The target is a cupin domain-containing protein from Negativicutes. The site considered here spans several strands and the loops beside them, and it mixes charged side chains with a few nonpolar ones.

The target sequence is: MIKRAGTFNEEIRPNMLGGKGEVKLMHLMEGGEFQGKGRLFSINTIKPGCSIGSHQHKGDVEAYYVLKGEATYYDNGERTILKPGDMAFTDNMQSHGIENEGTEDVEVLALILYA

The starting design is a helical minibinder of 90 residues: GLFEFFFRLFLEAFKRRLGSAPTEKQYRASRRFLEALLRGEYGRDLREQLRRKYGGNASEEQREELYRRYFDSHEDDIFWEFRQKVLDKV

Predicted starting complex, target first:
């Protein structure tokens, strides 16, 4: 099966997990395609001033791979900057958050798998 | 129905996230929480997505699949609200 550019389901999520502004999720995989092994495979677009609030993963893990822009990232509360090509992994029971404090859009590839 | 389907997804996630099935008190609180959630913005959003995709002609199977997709992408937010409104209060 091939999914072509422009055909993906997109959602706008205001104040995601207590964050600021809006985040756009473009779903690359959905539903039964995960075979019960995960629940998210998306490109998330975070505009300047927007964020996903810090939260703990329970029973799952998440990877963010930065495609575009520079993200302020909170790794269990520890602040760092992620640049294109960087990847952050949040293991089960760990916390993370991500914020765009810059002037360009941030795009990350997000994957959530069940622990 | 669709509520019962969505509630099953919630209970599966509850067990994954909290390590055990809900107590009887938690079960009742969870049901009330989810009923309110689906009467609000989440329910409106789901019904709108169904209408846009299927034009009011969705089969039960198609509706369940869309509800599953929605739950998968919103699980974190649903449990963030559940924690704030239910778990932290009890």
């Amino acid at each position: 099966m091939i999914k072509r550019a422009g055909t993906f389901n997109e959602e706008i999520r205001p104040n995601m997990l207590g964050g600021k502004g809006e985040v756009k999720l473009m779903h690359l995989m959905e539903g039964g395609e995960f075979q019960g092994k995960g629940r998210l495979f998306s490109i998330n677009t975070i505009k300047p001033g927007c964020s996903i609030g810090s939260h703990q993963h329970k029973g799952d893990v998440e990877a963010y791979y930065v495609l575009k822009g520079e993200a302020t990232y909170y790794d269990n509360g520890e602040r760092t900057i992620l640049k294109p090509g960087d990847m952050a992994f949040t293991d089960n029971m760990q916390s993370h958050g991500i914020e765009n404090e810059g002037t360009e859009d941030v795009e990350v590839l997000a994957l959530i798998l069940y622990a | 129905g669709l509520f019962e389907f969505f509630f099953r997804l919630f209970l599966e996630a509850f067990k994954r996230r909290l390590g055990s099935a809900p107590t009887e008190k938690q079960y009742r609180a969870s049901r009330r929480f989810l009923e309110a959630l689906l009467r609000g913005e989440y329910g409106r959003d789901l019904r709108e997505q169904l209408r846009r995709k299927y034009g009011g002609n969705a089969s039960e199977e198609q509706r369940e699949e869309l509800y599953r997709r929605y739950f998968d992408s919103h699980e974190d937010d649903i449990f963030w609200e559940f924690r704030q409104k239910v778990l932290d209060k009890v």

All structures and outcomes here come from computation, not from an assay.

The binder meets the site mainly through its fourth helix, which lies against target residues Glu11, Arg13, Leu17, Gly18, Glu30, Gly31 and Arg39. Its first helix reaches the target's Lys58, Asp60 and Tyr114. Each step makes one mutation in the parent, the best design so far, and is judged against it. The parent changes only when a variant surpasses it.

Upon H74Y, in the binder's fourth helix, the complex is predicted to form less readily. His74 rests against target Arg13 and forms a hydrogen bond with it. Tyrosine is longer and carries its polar group at the far end of the ring, where it may be unable to reproduce that bond. The variant has no reliable placement on the target, so its contacts are unknown.

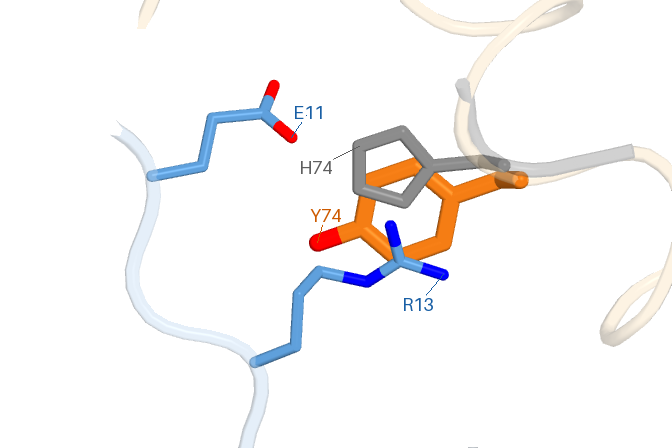
H74Y beside target Glu11 and Arg13, with the old side chain in gray, the new one in orange and target residues in blue. In every panel, a dashed line is a polar contact in that particular model; some don't hold up in repeat predictions, and the text doesn't count them.

If Q49K is introduced into the binder's third helix, binding is expected to improve. Both glutamine and lysine only graze target Glu11, so direct contacts do not explain the gain. A positive charge near that carboxylate may supply attraction without forming a salt bridge. The Lys49 variant becomes the parent.

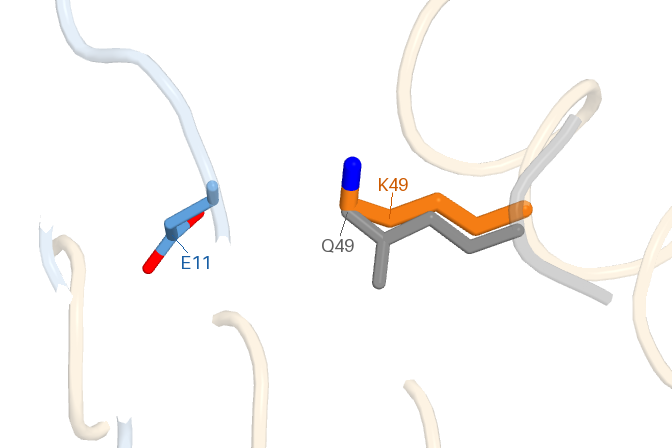
Q49K shown with target Glu11.

The model suggests that H74F leaves affinity far lower than before. Phenylalanine offers a flat ring, as the binder's histidine does, but has no nitrogen with which to hydrogen bond to target Arg13. No dependable bound arrangement emerges. Taken with the tyrosine result, this implies that an aromatic ring alone does not replace histidine.

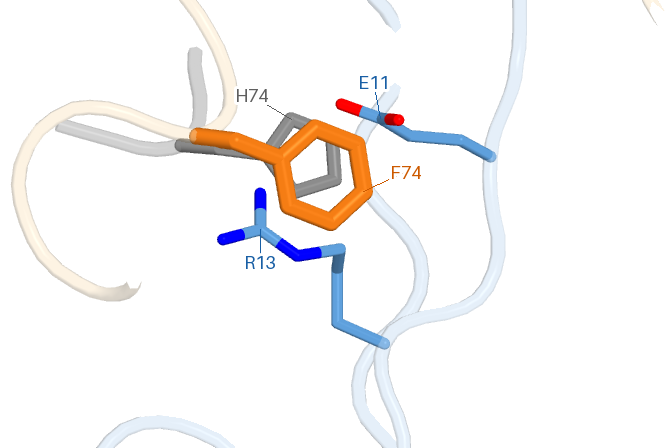
H74F near target Glu11 and Arg13.

Upon D76Q, in the fourth helix, the modelled complex forms much less readily. Binder Asp76 lies against target Leu17 and makes a salt bridge with target Arg39, although it is also near the target's Asp60. A neutral amide would remove both the attraction to arginine and the repulsion from aspartate. The variant's position is uncertain, but the outcome suggests that the attraction matters more.

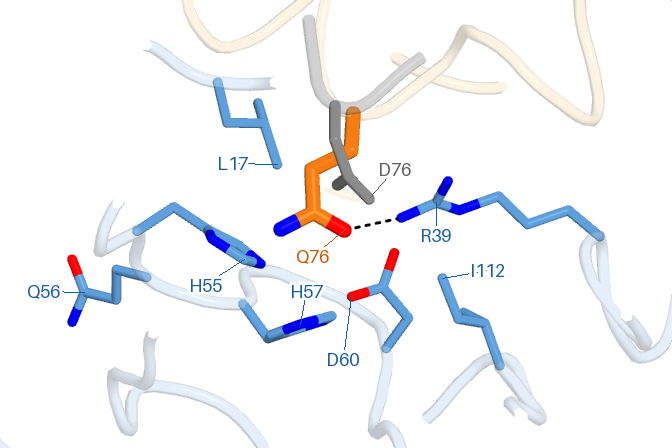
D76Q among target residues including Leu17, Arg39, His55 and Asp60.

If K49H is made in the third helix, predicted binding weakens greatly. The parent's Lys49 makes only a glancing contact with target Glu11, yet with histidine the binder finds no well-defined position. So light a contact hardly accounts for the loss. Histidine is shorter and mostly uncharged at neutral pH, and either difference could contribute.

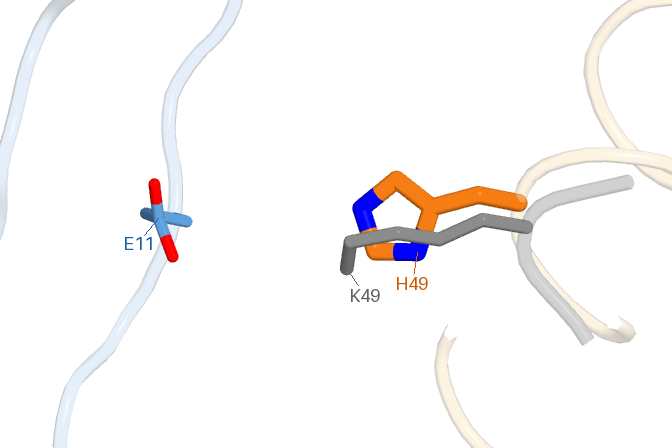
K49H with target Glu11 in view.

The model suggests that D72W leaves affinity much reduced. Asp72, in the binder's fourth helix, sits against target Arg39 and hydrogen bonds to it through the binder backbone. Tryptophan has the same backbone atoms, but its large indole may prevent so close an approach, and it removes a negative charge beside the arginine. The new complex is too uncertain to separate these possibilities.

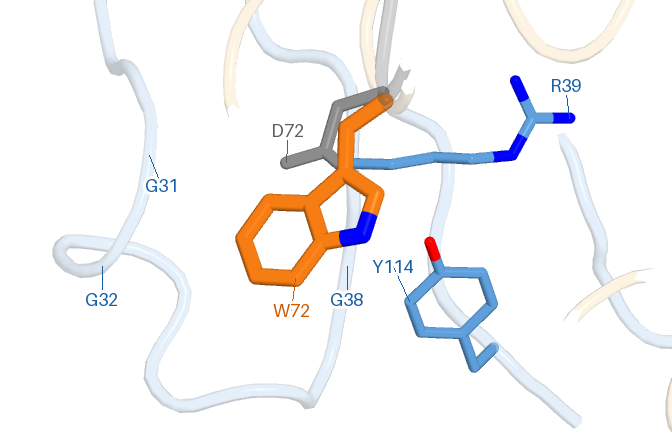
D72W with target Gly31, Gly32, Gly38, Arg39 and Tyr114.

Upon W80V, farther along the fourth helix, the complex is predicted to form far less readily. Binder Trp80 covers Leu17 and Gly18 in a target loop, whereas valine just brushes Leu17. Glycine leaves the loop backbone exposed to a broad side chain, and valine is probably too short to use that surface. A new hydrogen bond from binder Ser73 to target Arg13 does not compensate.

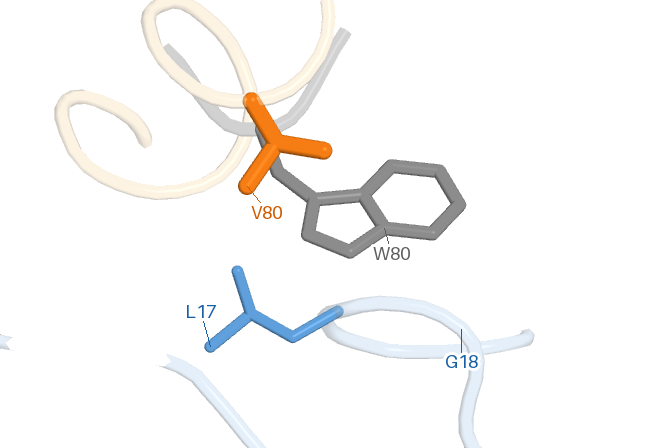
W80V beside target Leu17 and Gly18.

If K49T is introduced, binding is expected to weaken sharply. Threonine replaces the binder lysine that skims target Glu11, and the variant cannot be placed with confidence. It is short, neutral and branched at the beta carbon, a shape that helices tend to disfavor. Across the four residues tried here, a long, flexible, positive side chain seems preferred, although the contacts offer little explanation.

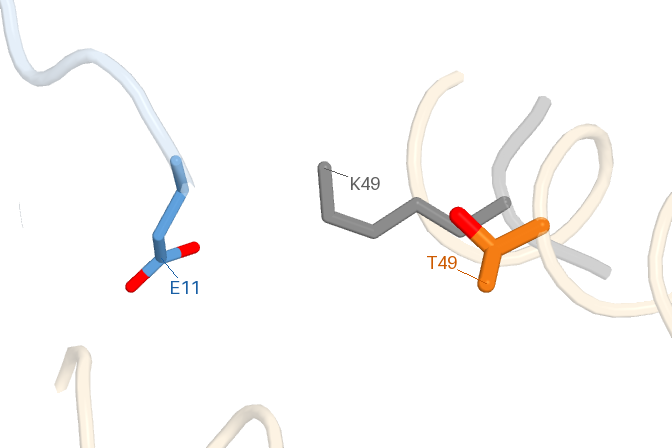
K49T shown with target Glu11.

The model suggests that D77L leaves affinity far below the parent's. Asp77, in the binder's fourth helix, forms a salt bridge with target Arg13, hydrogen bonds to the backbone of target Leu17 and lies against that same residue. A leucine side chain could provide nonpolar contact but neither polar interaction, which may be why no settled binding mode appears.

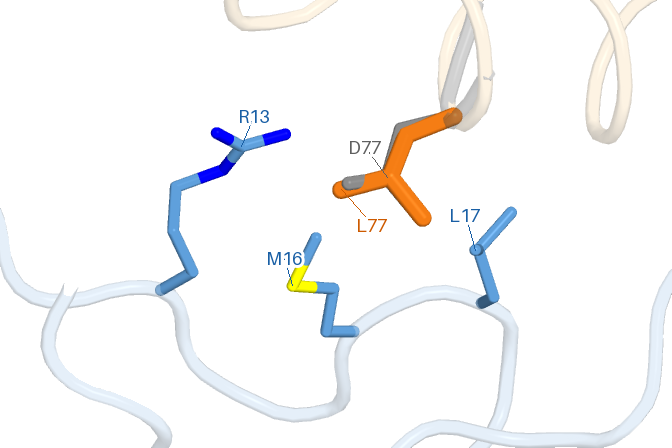
D77L laid onto the parent's pose, with target Arg13, Met16 and Leu17.

Upon D77W, the computed complex forms much less readily, and its geometry is again unresolved. Tryptophan gives the binder more surface than leucine, but it cannot pair with the charge of target Arg13 or accept a hydrogen bond as a carboxylate does. Both substitutions point to a need for aspartate's polar chemistry at this part of the loop.

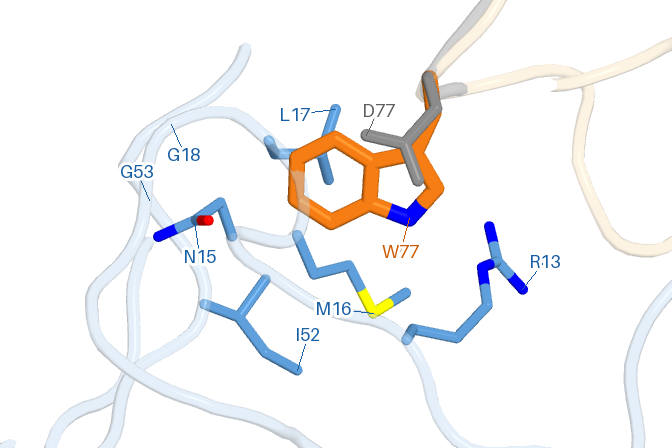
D77W superimposed on the parent's pose, with target residues including Arg13, Asn15, Met16, Leu17 and Gly18.

If H74W is introduced into the binder, predicted binding weakens greatly. The indole still lies against target Arg13, but histidine's hydrogen bond to that residue gives way to one with target Glu11. Binder Ser73 also gains a hydrogen bond to Arg13. These contacts do not by themselves explain so large a loss; the bigger ring may simply fit less well.

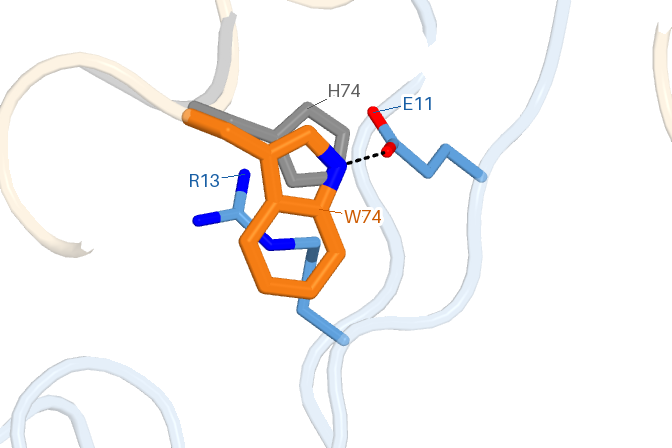
H74W near target Glu11 and Arg13.

The model suggests that R16W, in the first helix, leaves affinity much lower. Binder Arg16 rests on target Tyr114 while lying close to the like charge of target Arg39. Tryptophan would remove that repulsion, yet the variant has no trustworthy placement. A flexible, positive side chain may suit the tyrosine's surroundings better than a rigid, bulky ring.

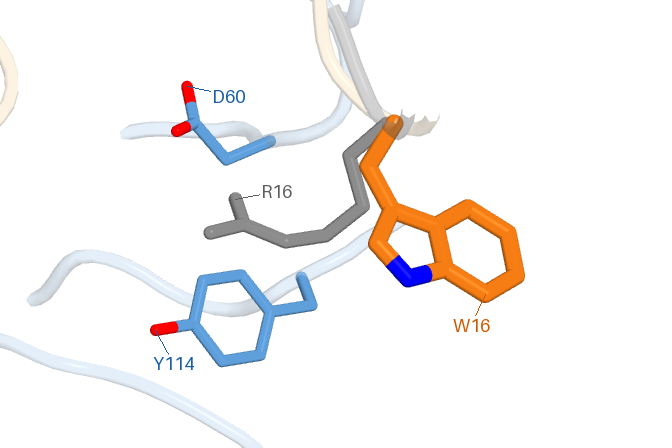
R16W overlaid on the parent's pose, with target Asp60 and Tyr114.

Upon R83E, in the fourth helix, the complex is predicted to form more readily. Binder Arg83 holds a positive charge near target Lys58, and glutamate makes a salt bridge with that lysine. Reversing the charge thus exchanges a repulsion for an attraction, the likely source of the gain. The new parent carries Q49K and R83E.

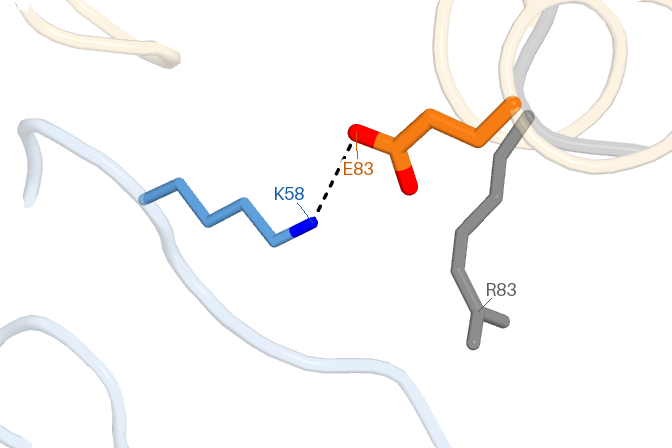
R83E beside target Lys58.

If E75D is introduced into the same helix, binding is expected to weaken. Aspartate keeps the glutamate's packing and salt bridge with target Arg39 and avoids its proximity to target Asp60. The first helix is affected too: binder Arg17 loses its salt bridge with Asp60, and binder Arg16 is no longer close to Arg39. With both favorable and unfavorable pairings removed, the cause is unclear, though the shorter side chain may shift how the binder sits.

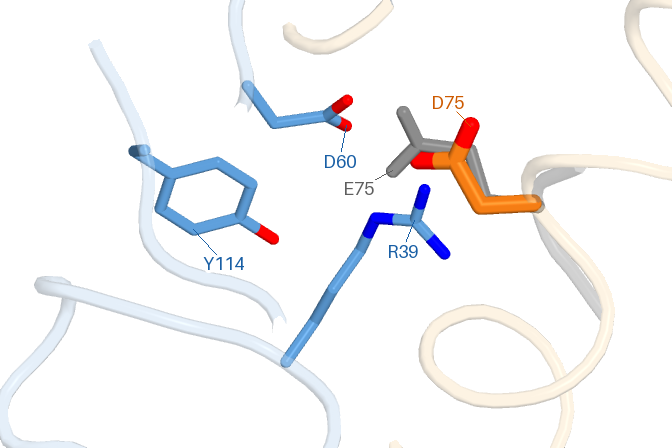
E75D with target Arg39, Asp60 and Tyr114.

The model suggests that W80L leaves affinity about where it is. Leucine maintains packing against target Leu17, although the contact with target Gly18 disappears, as does the salt bridge between binder Arg17 and target Asp60. Comparison with valine suggests that reaching Leu17 is the main requirement at this position. The mutation brings no advantage, and the parent keeps Trp80.

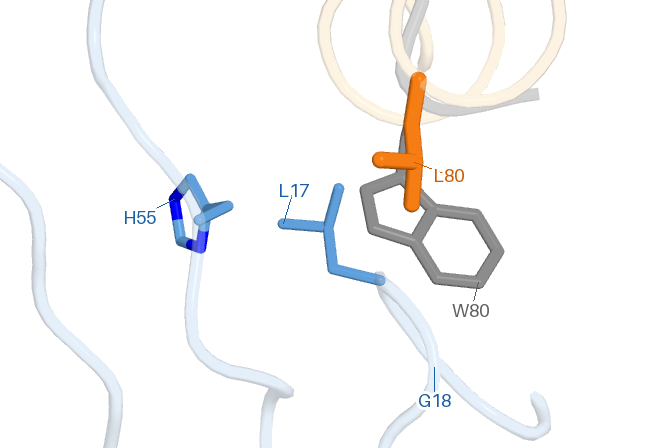
W80L near target Leu17, Gly18 and His55.

Upon L18Y, in the first helix, the modelled complex forms more readily. Binder Leu18 has no persistent contact with the target, and tyrosine only brushes target Lys58. Meanwhile the salt bridge from binder Arg17 to target Asp60 is lost, which suggests that it is dispensable. The contacts leave the improvement largely unexplained. L18Y joins Q49K and R83E in the parent.

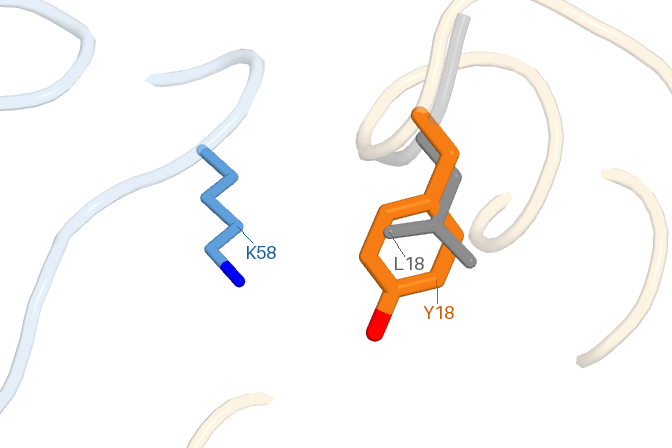
L18Y shown with target Lys58.

If R16K is introduced into the binder, predicted binding weakens. Lysine retains the positive charge and the packing against target Tyr114, and it no longer lies close to target Arg39. Charge alone therefore seems insufficient. Arginine's flat guanidinium group may meet the tyrosine ring better than lysine's small ammonium group does.

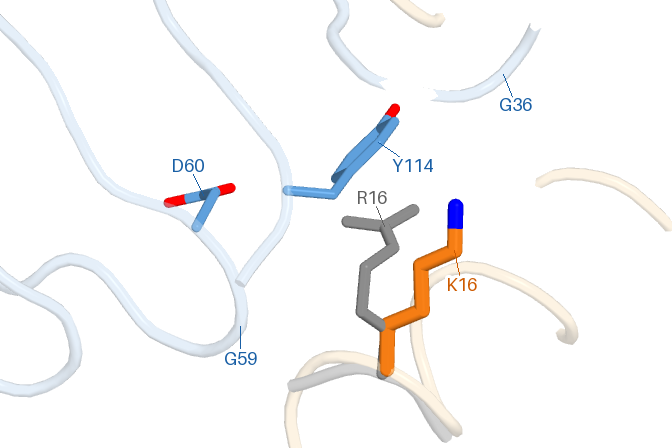
R16K with target Gly36, Gly59, Asp60 and Tyr114.

The model suggests that H74F, now made in the parent carrying Tyr18 and Glu83, leaves affinity lower than before. In this background the variant can be placed: binder Phe74 lies against target Glu11 and Arg13, and binder Ser73 gains a hydrogen bond to Arg13. Histidine's own bond to that arginine is absent, and the added contacts apparently do not make up for it.

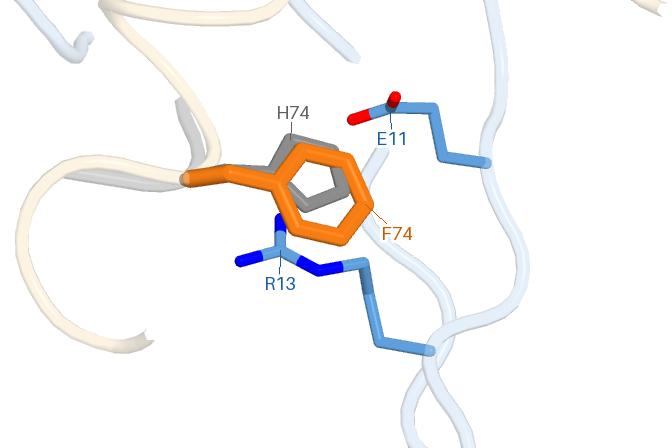
H74F in this parent, beside target Glu11 and Arg13.

Upon D76L, the complex is predicted to form far less readily. Leucine nestles against target Leu17, Arg39 and His55, but gives up the salt bridge with Arg39. Binder Arg16 and Arg17 both cease to be close to that arginine; the former gains a hydrogen bond to target Tyr114, and the latter approaches the like charge of target Lys58. Since glutamine and leucine both fare poorly here, the missing negative charge is the simplest explanation.

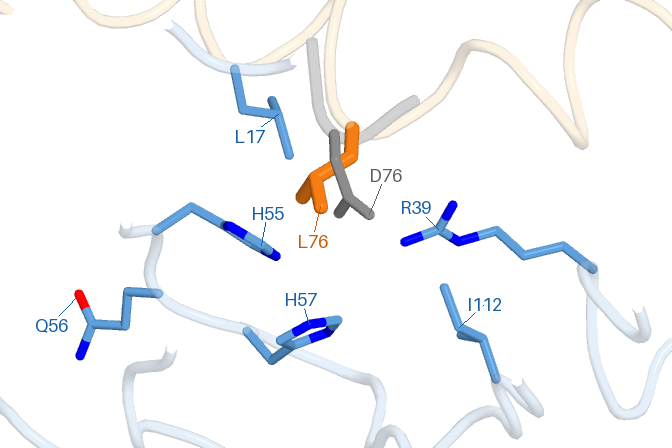
D76L among target residues including Leu17, Arg39, His55 and Ile112.

The best design overall carries L18Y, Q49K and R83E. Its interface is modelled with confidence, and its predicted binding is far better than that of the starting design.

Its sequence is: GLFEFFFRLFLEAFKRRYGSAPTEKQYRASRRFLEALLRGEYGRDLREKLRRKYGGNASEEQREELYRRYFDSHEDDIFWEFEQKVLDKV

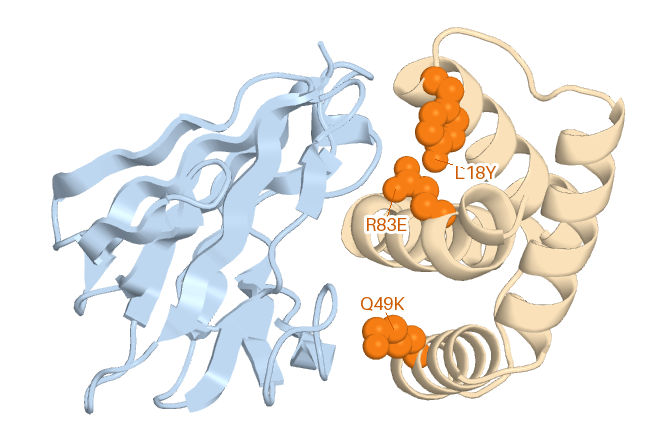
The whole final complex, with the target in pale blue, the binder in pale orange and the side chains that differ from the start as orange spheres.

Against this target, the predictions favor an acidic helix laid along a set of basic side chains. Binder Glu75 and Asp76 pair with target Arg39, while binder Asp72 packs against it. Binder Asp77 engages both Arg13 and the Leu17 backbone of the target, and binder Glu83 pairs with target Lys58. Within this helix, position 74 is best served by histidine, which combines a compact ring with a hydrogen bond to target Arg13. Position 80 calls for a nonpolar side chain long enough to reach target Leu17, such as tryptophan or leucine. Binder Arg69 and Ser73 also keep polar contacts with the target, but their preferences are untested.

Elsewhere on the binder, the predictions favor arginine at position 16 against target Tyr114, together with tyrosine at 18 and lysine at 49, whose light contacts leave their roles less certain. They argue against neutral or hydrophobic replacements for the interface aspartates, larger rings at 74, a shorter acid at 75, a side chain as small as valine at 80, and a positive charge at 83. In these models, extra packing does not repay the loss of a well-placed polar interaction with the target's Arg13 or Arg39.